# Side-chain swaps in a nanobody designed against ribosomal protein eL22

The target is eL22, a protein of the eukaryotic large ribosomal subunit: MVAVRAKVGSRGFTRQRQLAKGKKVFKIDCSIPASDGIFSDDILSNFQQYFQDNVKLNGRKGKLTSKVRVNMRENILSITTTMAYRKKYFKYLTKKFLKKKDLRDWIRILAKGKDTYQLKYFNIQDQEEA

The starting binder is a nanobody of 118 residues: QVQLVESGGGLVQPGGSLRLSCAASGFTFRNYLMNWYRQVPGQGLEWVTSILSRGRTFYADSVKGRFTVSRDNPKSTVSLQMNSLKPEDTGVYYCMARDYVNTDDVHWGQGTQVTVSS

Predicted complex (target, then binder):
Amino acid sequence: MVAVRAKVGSRGFTRQRQLAKGKKVFKIDCSIPASDGIFSDDILSNFQQYFQDNVKLNGRKGKLTSKVRVNMRENILSITTTMAYRKKYFKYLTKKFLKKKDLRDWIRILAKGKDTYQLKYFNIQDQEEA
Amino acid sequence: QVQLVESGGGLVQPGGSLRLSCAASGFTFRNYLMNWYRQVPGQGLEWVTSILSRGRTFYADSVKGRFTVSRDNPKSTVSLQMNSLKPEDTGVYYCMARDYVNTDDVHWGQGTQVTVSS
Repeated sequence: MVAVRAKVGSRGFTRQRQLAKGKKVFKIDCSIPASDGIFSDDILSNFQQYFQDNVKLNGRKGKLTSKVRVNMRENILSITTTMAYRKKYFKYLTKKFLKKKDLRDWIRILAKGKDTYQLKYFNIQDQEEA
Repeated sequence: QVQLVESGGGLVQPGGSLRLSCAASGFTFRNYLMNWYRQVPGQGLEWVTSILSRGRTFYADSVKGRFTVSRDNPKSTVSLQMNSLKPEDTGVYYCMARDYVNTDDVHWGQGTQVTVSS
């Protein structure tokens, strides 16, 4: 990727993820720990705010524009964006939040479909064997 | 057959204490998250407290500092110590178990009445 030419034809695309090819919605489903009271309304509100404050846009935190919107609805955090983000980036942020709330040892983050993670609990037997 | 049987409910004056117990059978108790819920007259079910298999506890704000949940995995029981009871704590208290692996696998007890009244 040392030489990129801006010409029509067979030129390659830079793999920088400045813009996605249309709007994407990423989701973190908190329904299970929320229904069990472990994710209180305060923790859900803090989770939404944590994403508002910590998702980077153009290398900066805390300056989300219309290009990245964070919403909490029915215990599901949604990140709607026209920017190119990796799904694992939102998993990483969720791990940091759970660690901040001293919940990381109890709650695991599992893929649920293409652009969705779901919060579940660790299997006690798997943890003991590992 | 799965059973959850609550006991220890009753009538108590404001400021009093009660200890609820929930005896479980028919499943591997240590593999389940245990919950207490209450049905308050005129309202839906309200989550009260949860205790994870390894003993981590969580409480609703309305009961923090007054209620203490504990579990005894060898005896397959979960207990709820309720101190400094208020009239708004009145309701039917239910024990509930949720499987860690199959989180749709939920079992409910029949409930025990707690009444806080002068």

All structures and outcomes here come from a structure prediction model, and none is measured experimentally. Residues are numbered sequentially along each chain, not by an antibody scheme.

The site combines acidic target residues, including Asp36, Asp102, Asp105 and Glu128, with the nonpolar surfaces of Ile38, Trp106, Tyr121 and Ile124. The nanobody meets it with its three binding loops, CDR1 to CDR3, and nearby framework residues. Each variant is compared with the parent sequence, meaning the best design up to that point.

## 1. Positions 33 and 99

With isoleucine in place of Leu33 and asparagine in place of Asp99, the variant ranks lower than the starting design. Leu33, in CDR1, rests against target Asp36 and Tyr121, while Asp99, in CDR3, has no lasting contact with the target. The variant cannot be placed reliably, so its contacts offer no explanation, and the effects of the swaps cannot be separated.

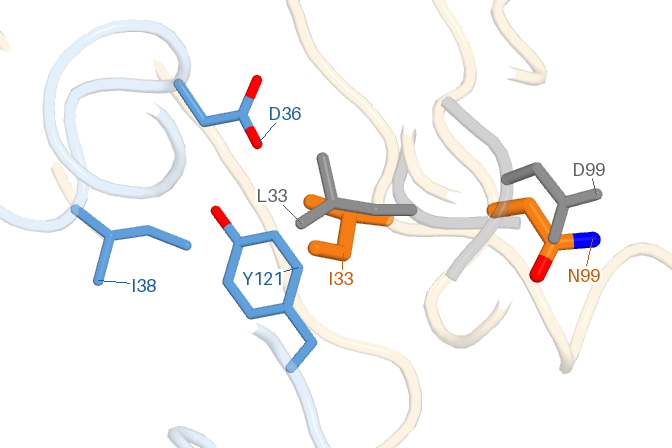
Isoleucine in place of Leu33 and asparagine in place of Asp99, with old side chains gray, new ones orange, and target Asp36, Ile38 and Tyr121 blue. The close-ups each come from a single predicted structure, whose polar contacts are dashed; the text counts only contacts that most of the models share.

## 2. Position 33

Arginine in place of Leu33 is predicted to be deleterious. A long, charged side chain replaces the compact one lying against target Asp36 and Tyr121, and the binding geometry becomes uncertain. Although arginine could in principle pair with the aspartate, fit may matter more than charge here.

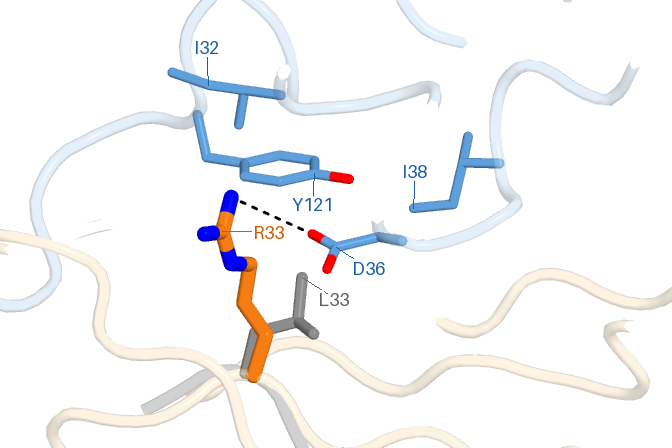
Arginine in place of Leu33, with target Ile32, Asp36, Ile38 and Tyr121.

## 3. Position 50

Valine in place of Ser50, in CDR2, ranks higher and enters the parent sequence. Serine forms a hydrogen bond to the backbone of target Asp36, whereas valine only grazes Asp36 and Ile38. Meanwhile, binder Asn35 gains a hydrogen bond to Asp36. That bond, together with a less polar neighbor for target Ile38, plausibly outweighs the loss of the hydroxyl.

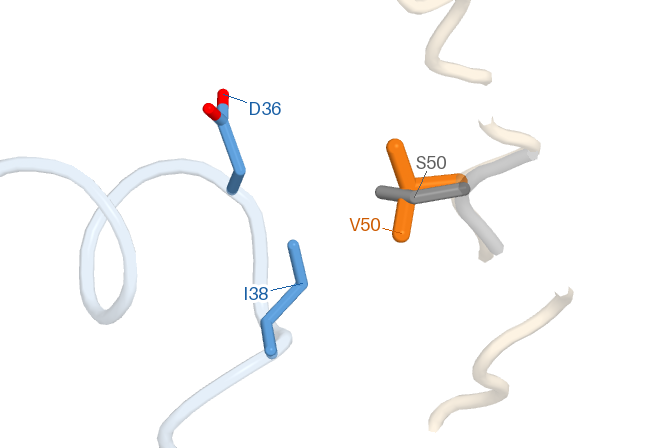
Valine in place of Ser50, with target Asp36 and Ile38.

## 4. Position 52

A variant carrying isoleucine in place of Leu52 ranks lower. Both side chains reach from CDR2 to target Trp106, but after the swap, binder Arg56 no longer lies against that ring. Isoleucine branches closer to the backbone than leucine, which may disturb how its neighbors fit around the tryptophan.

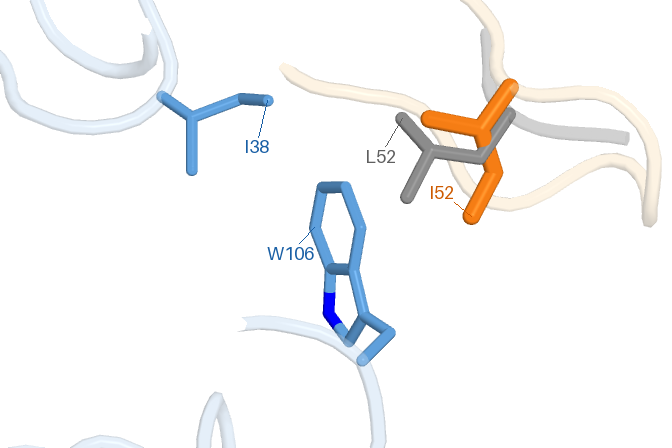
Isoleucine in place of Leu52, with target Ile38 and Trp106.

## 5. Positions 33 and 50

Together, isoleucine in place of Leu33 and serine in place of Val50 are predicted to be strongly deleterious. Ile33 keeps leucine's contact with target Tyr121 but loses Asp36. Ser50 recovers its hydrogen bond to the Asp36 backbone, while the bond from binder Asn35 disappears. A new salt bridge between binder Arg56 and target Asp102 does not compensate. Undoing the favorable swap of variant 3 probably explains part of the drop.

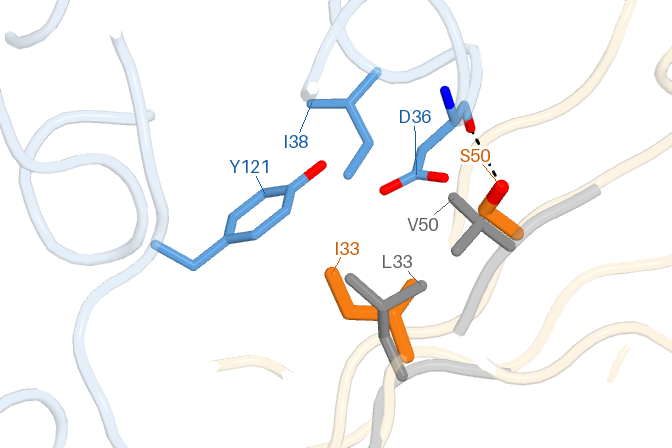
Isoleucine in place of Leu33 and serine in place of Val50, with target Asp36, Ile38 and Tyr121.

## 6. Position 55

Aspartate in place of Gly55 ranks much higher and joins Val50 in the parent sequence. Neither residue makes a persistent target contact, but the surrounding CDR2 engages more fully. Binder Leu52 now meets target Ile38, and binder Ser53 forms hydrogen bonds to target Trp106 through its backbone and side chain. Aspartate is less flexible than glycine, so it may act indirectly by holding the loop in a suitable shape.

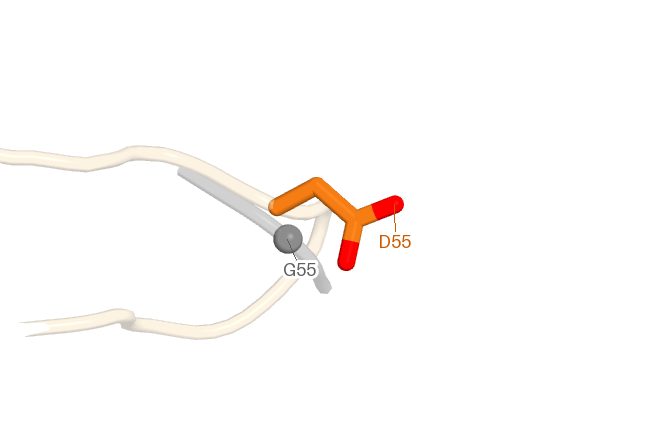
Aspartate in place of Gly55, with no target residue near enough to be drawn.

## 7. Position 33

With phenylalanine in place of Leu33, the design ranks far lower. Leucine's fit against target Asp36 and Tyr121 gives way to a complex with no dependable arrangement. The rigid ring may be too bulky for this space, although there are no reliable contacts to confirm it.

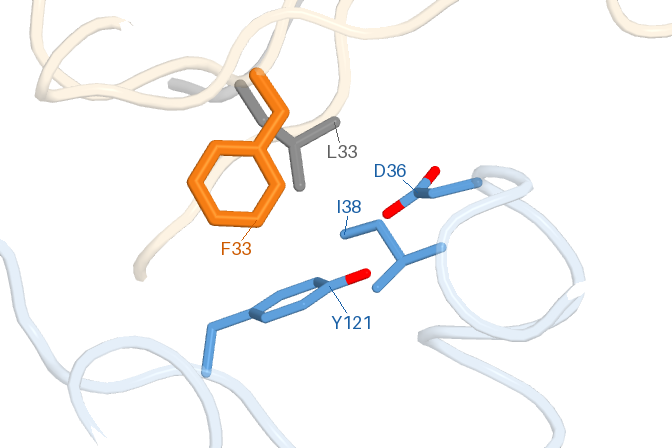
Phenylalanine in place of Leu33, with target Asp36, Ile38 and Tyr121.

## 8. Positions 52 and 56

Serine in place of Leu52, combined with lysine in place of Arg56, is predicted to be highly deleterious. In the parent sequence, Leu52 covers target Ile38 and Trp106. Arg56 also leans on Trp106 and holds target Asp102 through a salt bridge and a hydrogen bond to its backbone. The variant's position is unresolved. Serine removes nonpolar surface, and lysine keeps the charge but lacks arginine's flat, hydrogen-bonding guanidinium group, so either swap could contribute.

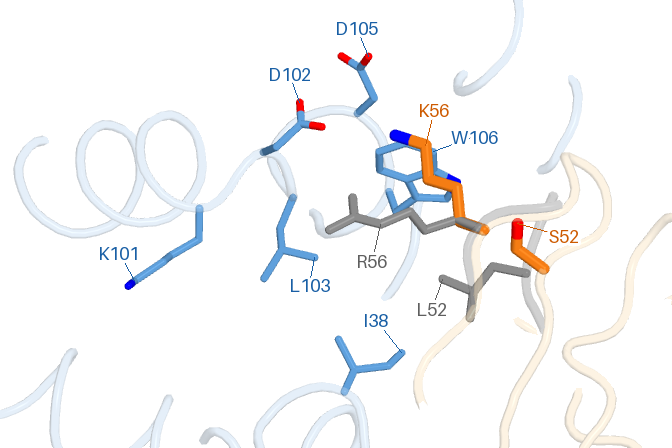
Serine in place of Leu52 and lysine in place of Arg56, overlaid on the parent's pose, with target Ile38, Asp102, Asp105 and Trp106.

## 9. Position 33

Tryptophan in place of Leu33 ranks far below the parent sequence. Where leucine sits against target Asp36 and Tyr121, tryptophan yields no trustworthy placement of the binder. Taken with arginine and phenylalanine, this suggests little room for a larger side chain.

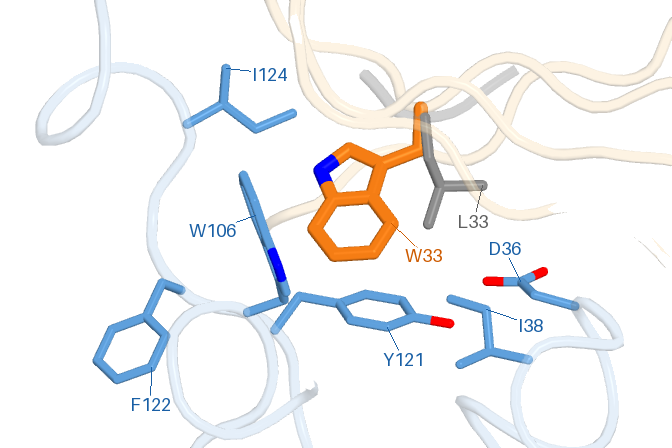
Tryptophan in place of Leu33, with target Asp36, Ile38, Trp106 and Tyr121.

## 10. Positions 34 and 101

The pairing of phenylalanine in place of Met34 and alanine in place of Val101 is predicted to be beneficial, and both swaps are carried forward. Position 34, in CDR1, has no consistent target contact before or after. In CDR3, Val101 rests on target Asn123, which the smaller alanine only brushes. These contacts do not explain the gain, and neither swap can be credited alone.

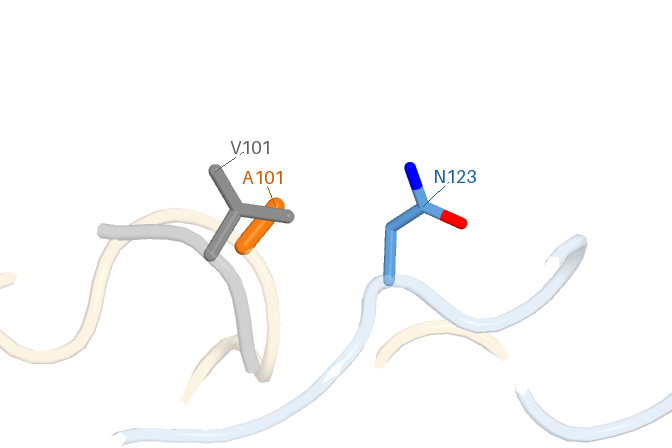
Alanine in place of Val101, with target Asn123.

## 11. Positions 54 and 100

The variant with leucine in place of both Arg54 and Tyr100 ranks lower. Arg54 lies along target Asp105 and Trp106 and forms a salt bridge with the aspartate, whereas Leu54 keeps only a glancing contact with Trp106. Tyr100 spans target Tyr121, Ile124 and Gln127, but Leu100 reaches only Tyr121. The cost may come from lost charge pairing, reduced coverage or both.

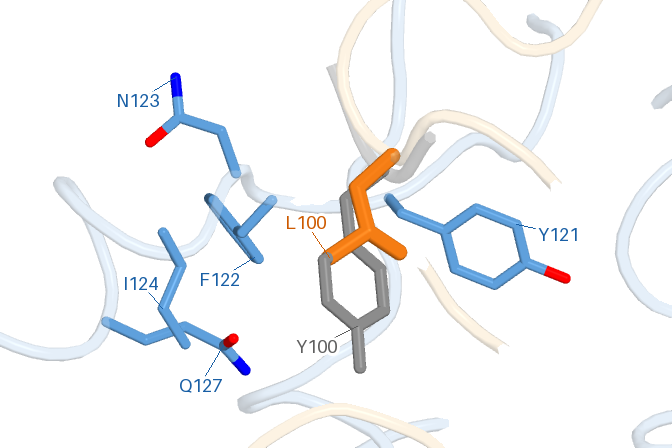
Leucine in place of Tyr100, with target Tyr121, Ile124 and Gln127.

## 12. Positions 98 and 103

Phenylalanine in place of Arg98, with alanine in place of Thr103, ranks much lower. Arg98 forms a hydrogen bond to target Ser35 and a closely packed salt bridge with Asp36, while Thr103 touches target Ile32 and Tyr121. The variant has no well-defined binding mode. Removing a positive partner for Asp36 is a plausible cause, but it is not isolated from the trimming of Thr103.

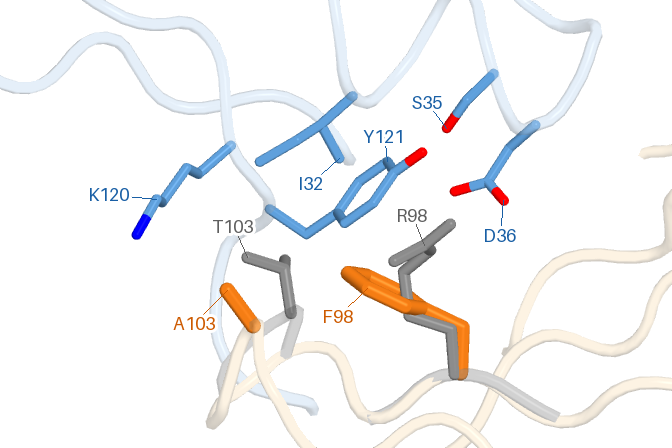
Phenylalanine in place of Arg98 and alanine in place of Thr103, overlaid on the parent's pose, with target Ile32, Ser35, Asp36 and Tyr121.

## 13. Position 56

Serine in place of Arg56 is predicted to be strongly deleterious. Serine still touches target Trp106, but the salt bridge to target Asp102 and the hydrogen bond to its backbone are gone. Binder Arg54 also loses contact with Trp106. The position appears to need arginine's reach and charge, which a short, neutral side chain cannot supply.

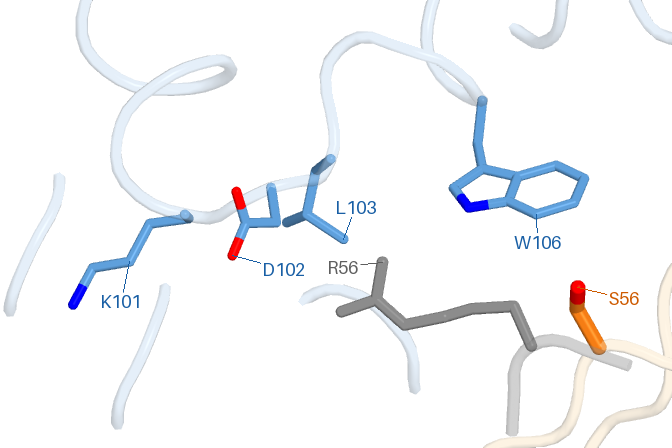
Serine in place of Arg56, with target Lys101, Asp102, Leu103 and Trp106.

## 14. Positions 50 and 56

With serine in place of Val50 and leucine in place of Arg56, the variant ranks far lower. Ser50 regains its bond to the backbone of target Asp36, and Leu56 stays against target Trp106 but gives up Asp102. The whole binder shifts: its Arg30 trades target Glu128 for Glu129, its Leu52 moves from Trp106 to target Tyr121, and its Ser53 backbone releases Trp106. Variants 3 and 13 suggest that both swaps contribute.

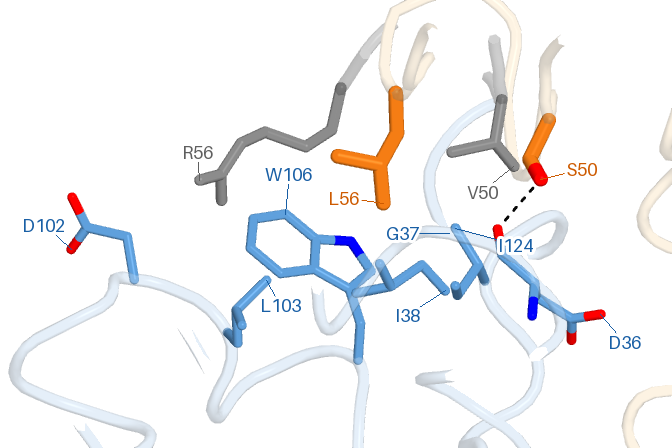
Serine in place of Val50 and leucine in place of Arg56, with target Asp36, Ile38, Asp102 and Trp106.

## 15. Position 53

Aspartate in place of Ser53 is predicted to be highly deleterious. Serine forms hydrogen bonds with target Trp106 and Gln127, whereas aspartate merely rests against Trp106 and Ile124. Binder Arg30 loses its salt bridge to target Glu128, and binder Leu33 and Arg54 lose their packing against target Asp36 and Asp105, respectively. An acid probably suits this spot poorly because it lacks serine's hydrogen bond donor and brings negative charge near Glu128.

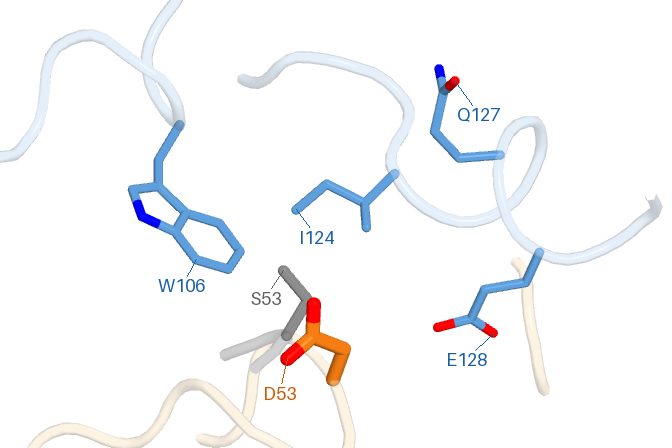
Aspartate in place of Ser53, with target Trp106, Ile124, Gln127 and Glu128.

## 16. Position 100

Asparagine in place of Tyr100 ranks lower. Like leucine in variant 11, it retains target Tyr121 but loses Ile124 and Gln127. Binder Ser53 exchanges its bond to Gln127 for contact with Ile124, binder Arg54 trades its packing and salt bridge with target Asp105 for a bond to that residue's backbone, and binder Ala101 settles against target Asn123. The broad tyrosine ring seems to span this patch better than smaller side chains do.

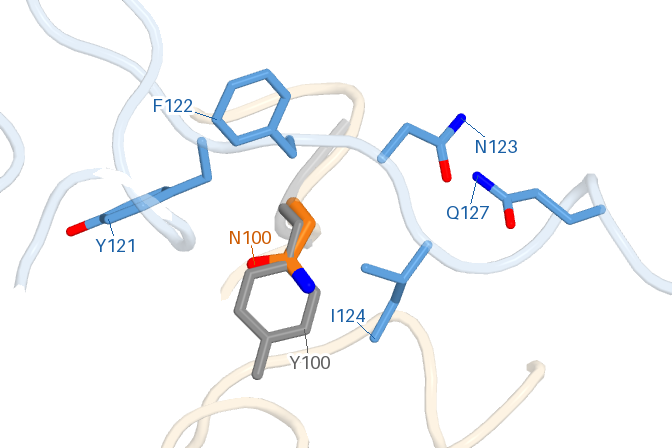
Asparagine in place of Tyr100, with target Tyr121, Asn123, Ile124 and Gln127.

## 17. Position 33

On its own, isoleucine in place of Leu33 ranks much lower. It touches target Asp36 and Tyr121 as leucine does, so the contact changes lie elsewhere. Binder Ser53 loses its hydrogen bonds to target Trp106, binder Arg54 takes over from Arg30 as the partner of target Glu128, and binder Val50 sits more snugly against target Ile38. A change in branching alone appears able to unsettle the neighboring CDR2.

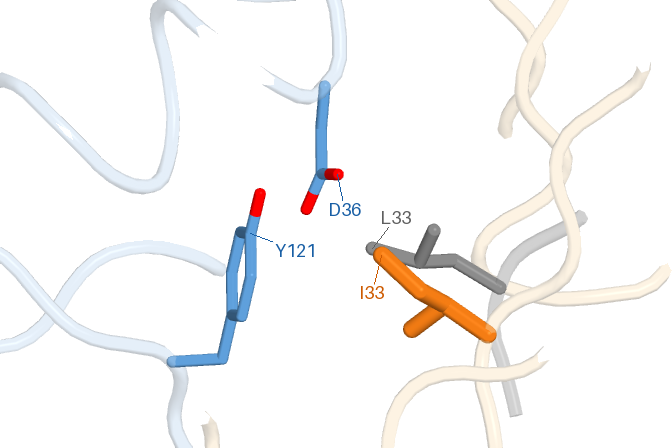
Isoleucine in place of Leu33, with target Asp36 and Tyr121.

## 18. Positions 33 and 100

Combining tryptophan in place of Leu33 with phenylalanine in place of Tyr100 is predicted to be strongly deleterious. Both original residues meet target Tyr121, with Leu33 also reaching Asp36 and Tyr100 reaching Ile124 and Gln127. The variant cannot be positioned with confidence. Tryptophan alone behaves similarly in variant 9, so this result says little about removing the tyrosine hydroxyl.

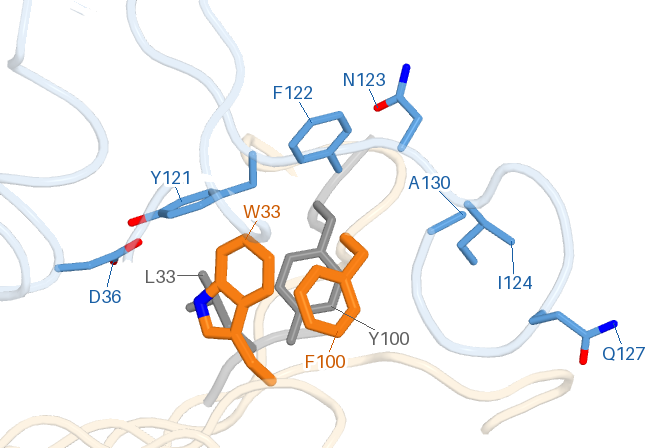
Tryptophan in place of Leu33 and phenylalanine in place of Tyr100, with target Asp36, Tyr121, Ile124 and Gln127.

## The final design and what the target favors

The best design overall is variant 10: QVQLVESGGGLVQPGGSLRLSCAASGFTFRNYLFNWYRQVPGQGLEWVTVILSRDRTFYADSVKGRFTVSRDNPKSTVSLQMNSLKPEDTGVYYCMARDYANTDDVHWGQGTQVTVSS

It carries Phe34, Val50, Asp55 and Ala101, ranks far higher than the starting design, and has a confidently predicted interface.

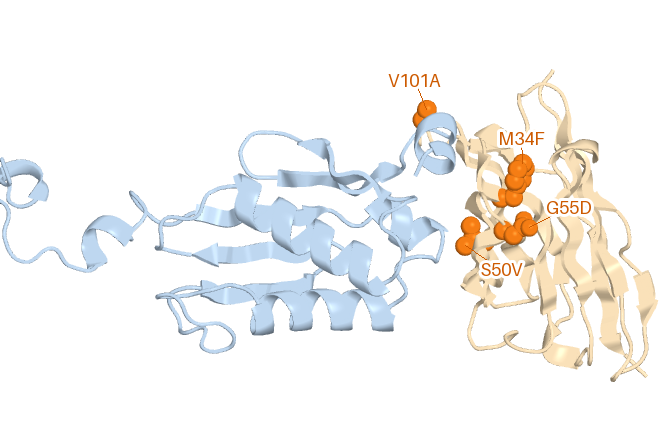
The final complex, with the target pale blue, the binder pale orange and the side chains that differ from the start as orange spheres.

The predictions favor a binder that pairs the target's acids with arginines while covering the adjacent nonpolar surfaces. The clearest case is binder Arg56, which engages target Asp102 and Trp106. Binder Arg54 and Arg98 pair with target Asp105 and Asp36, though they are changed only in double swaps. Binder Arg30, Asn35, Tyr37, Trp47 and Phe58 also form part of the interface but are never varied.

Shape matters as well. The predictions prefer leucine at binder positions 33 and 52, a small hydrogen bond donor such as serine at 53, and tyrosine's broad ring at 100. They also favor valine over serine at 50 and aspartate over glycine at 55, both apparently acting through their neighbors. Phe34 and Ala101 are supported only as a pair.

The changes to avoid, on these predictions, are larger side chains at 33, isoleucine at 33 or 52, an acid at 53, loss of arginine at 56, and smaller, nonaromatic residues at 100.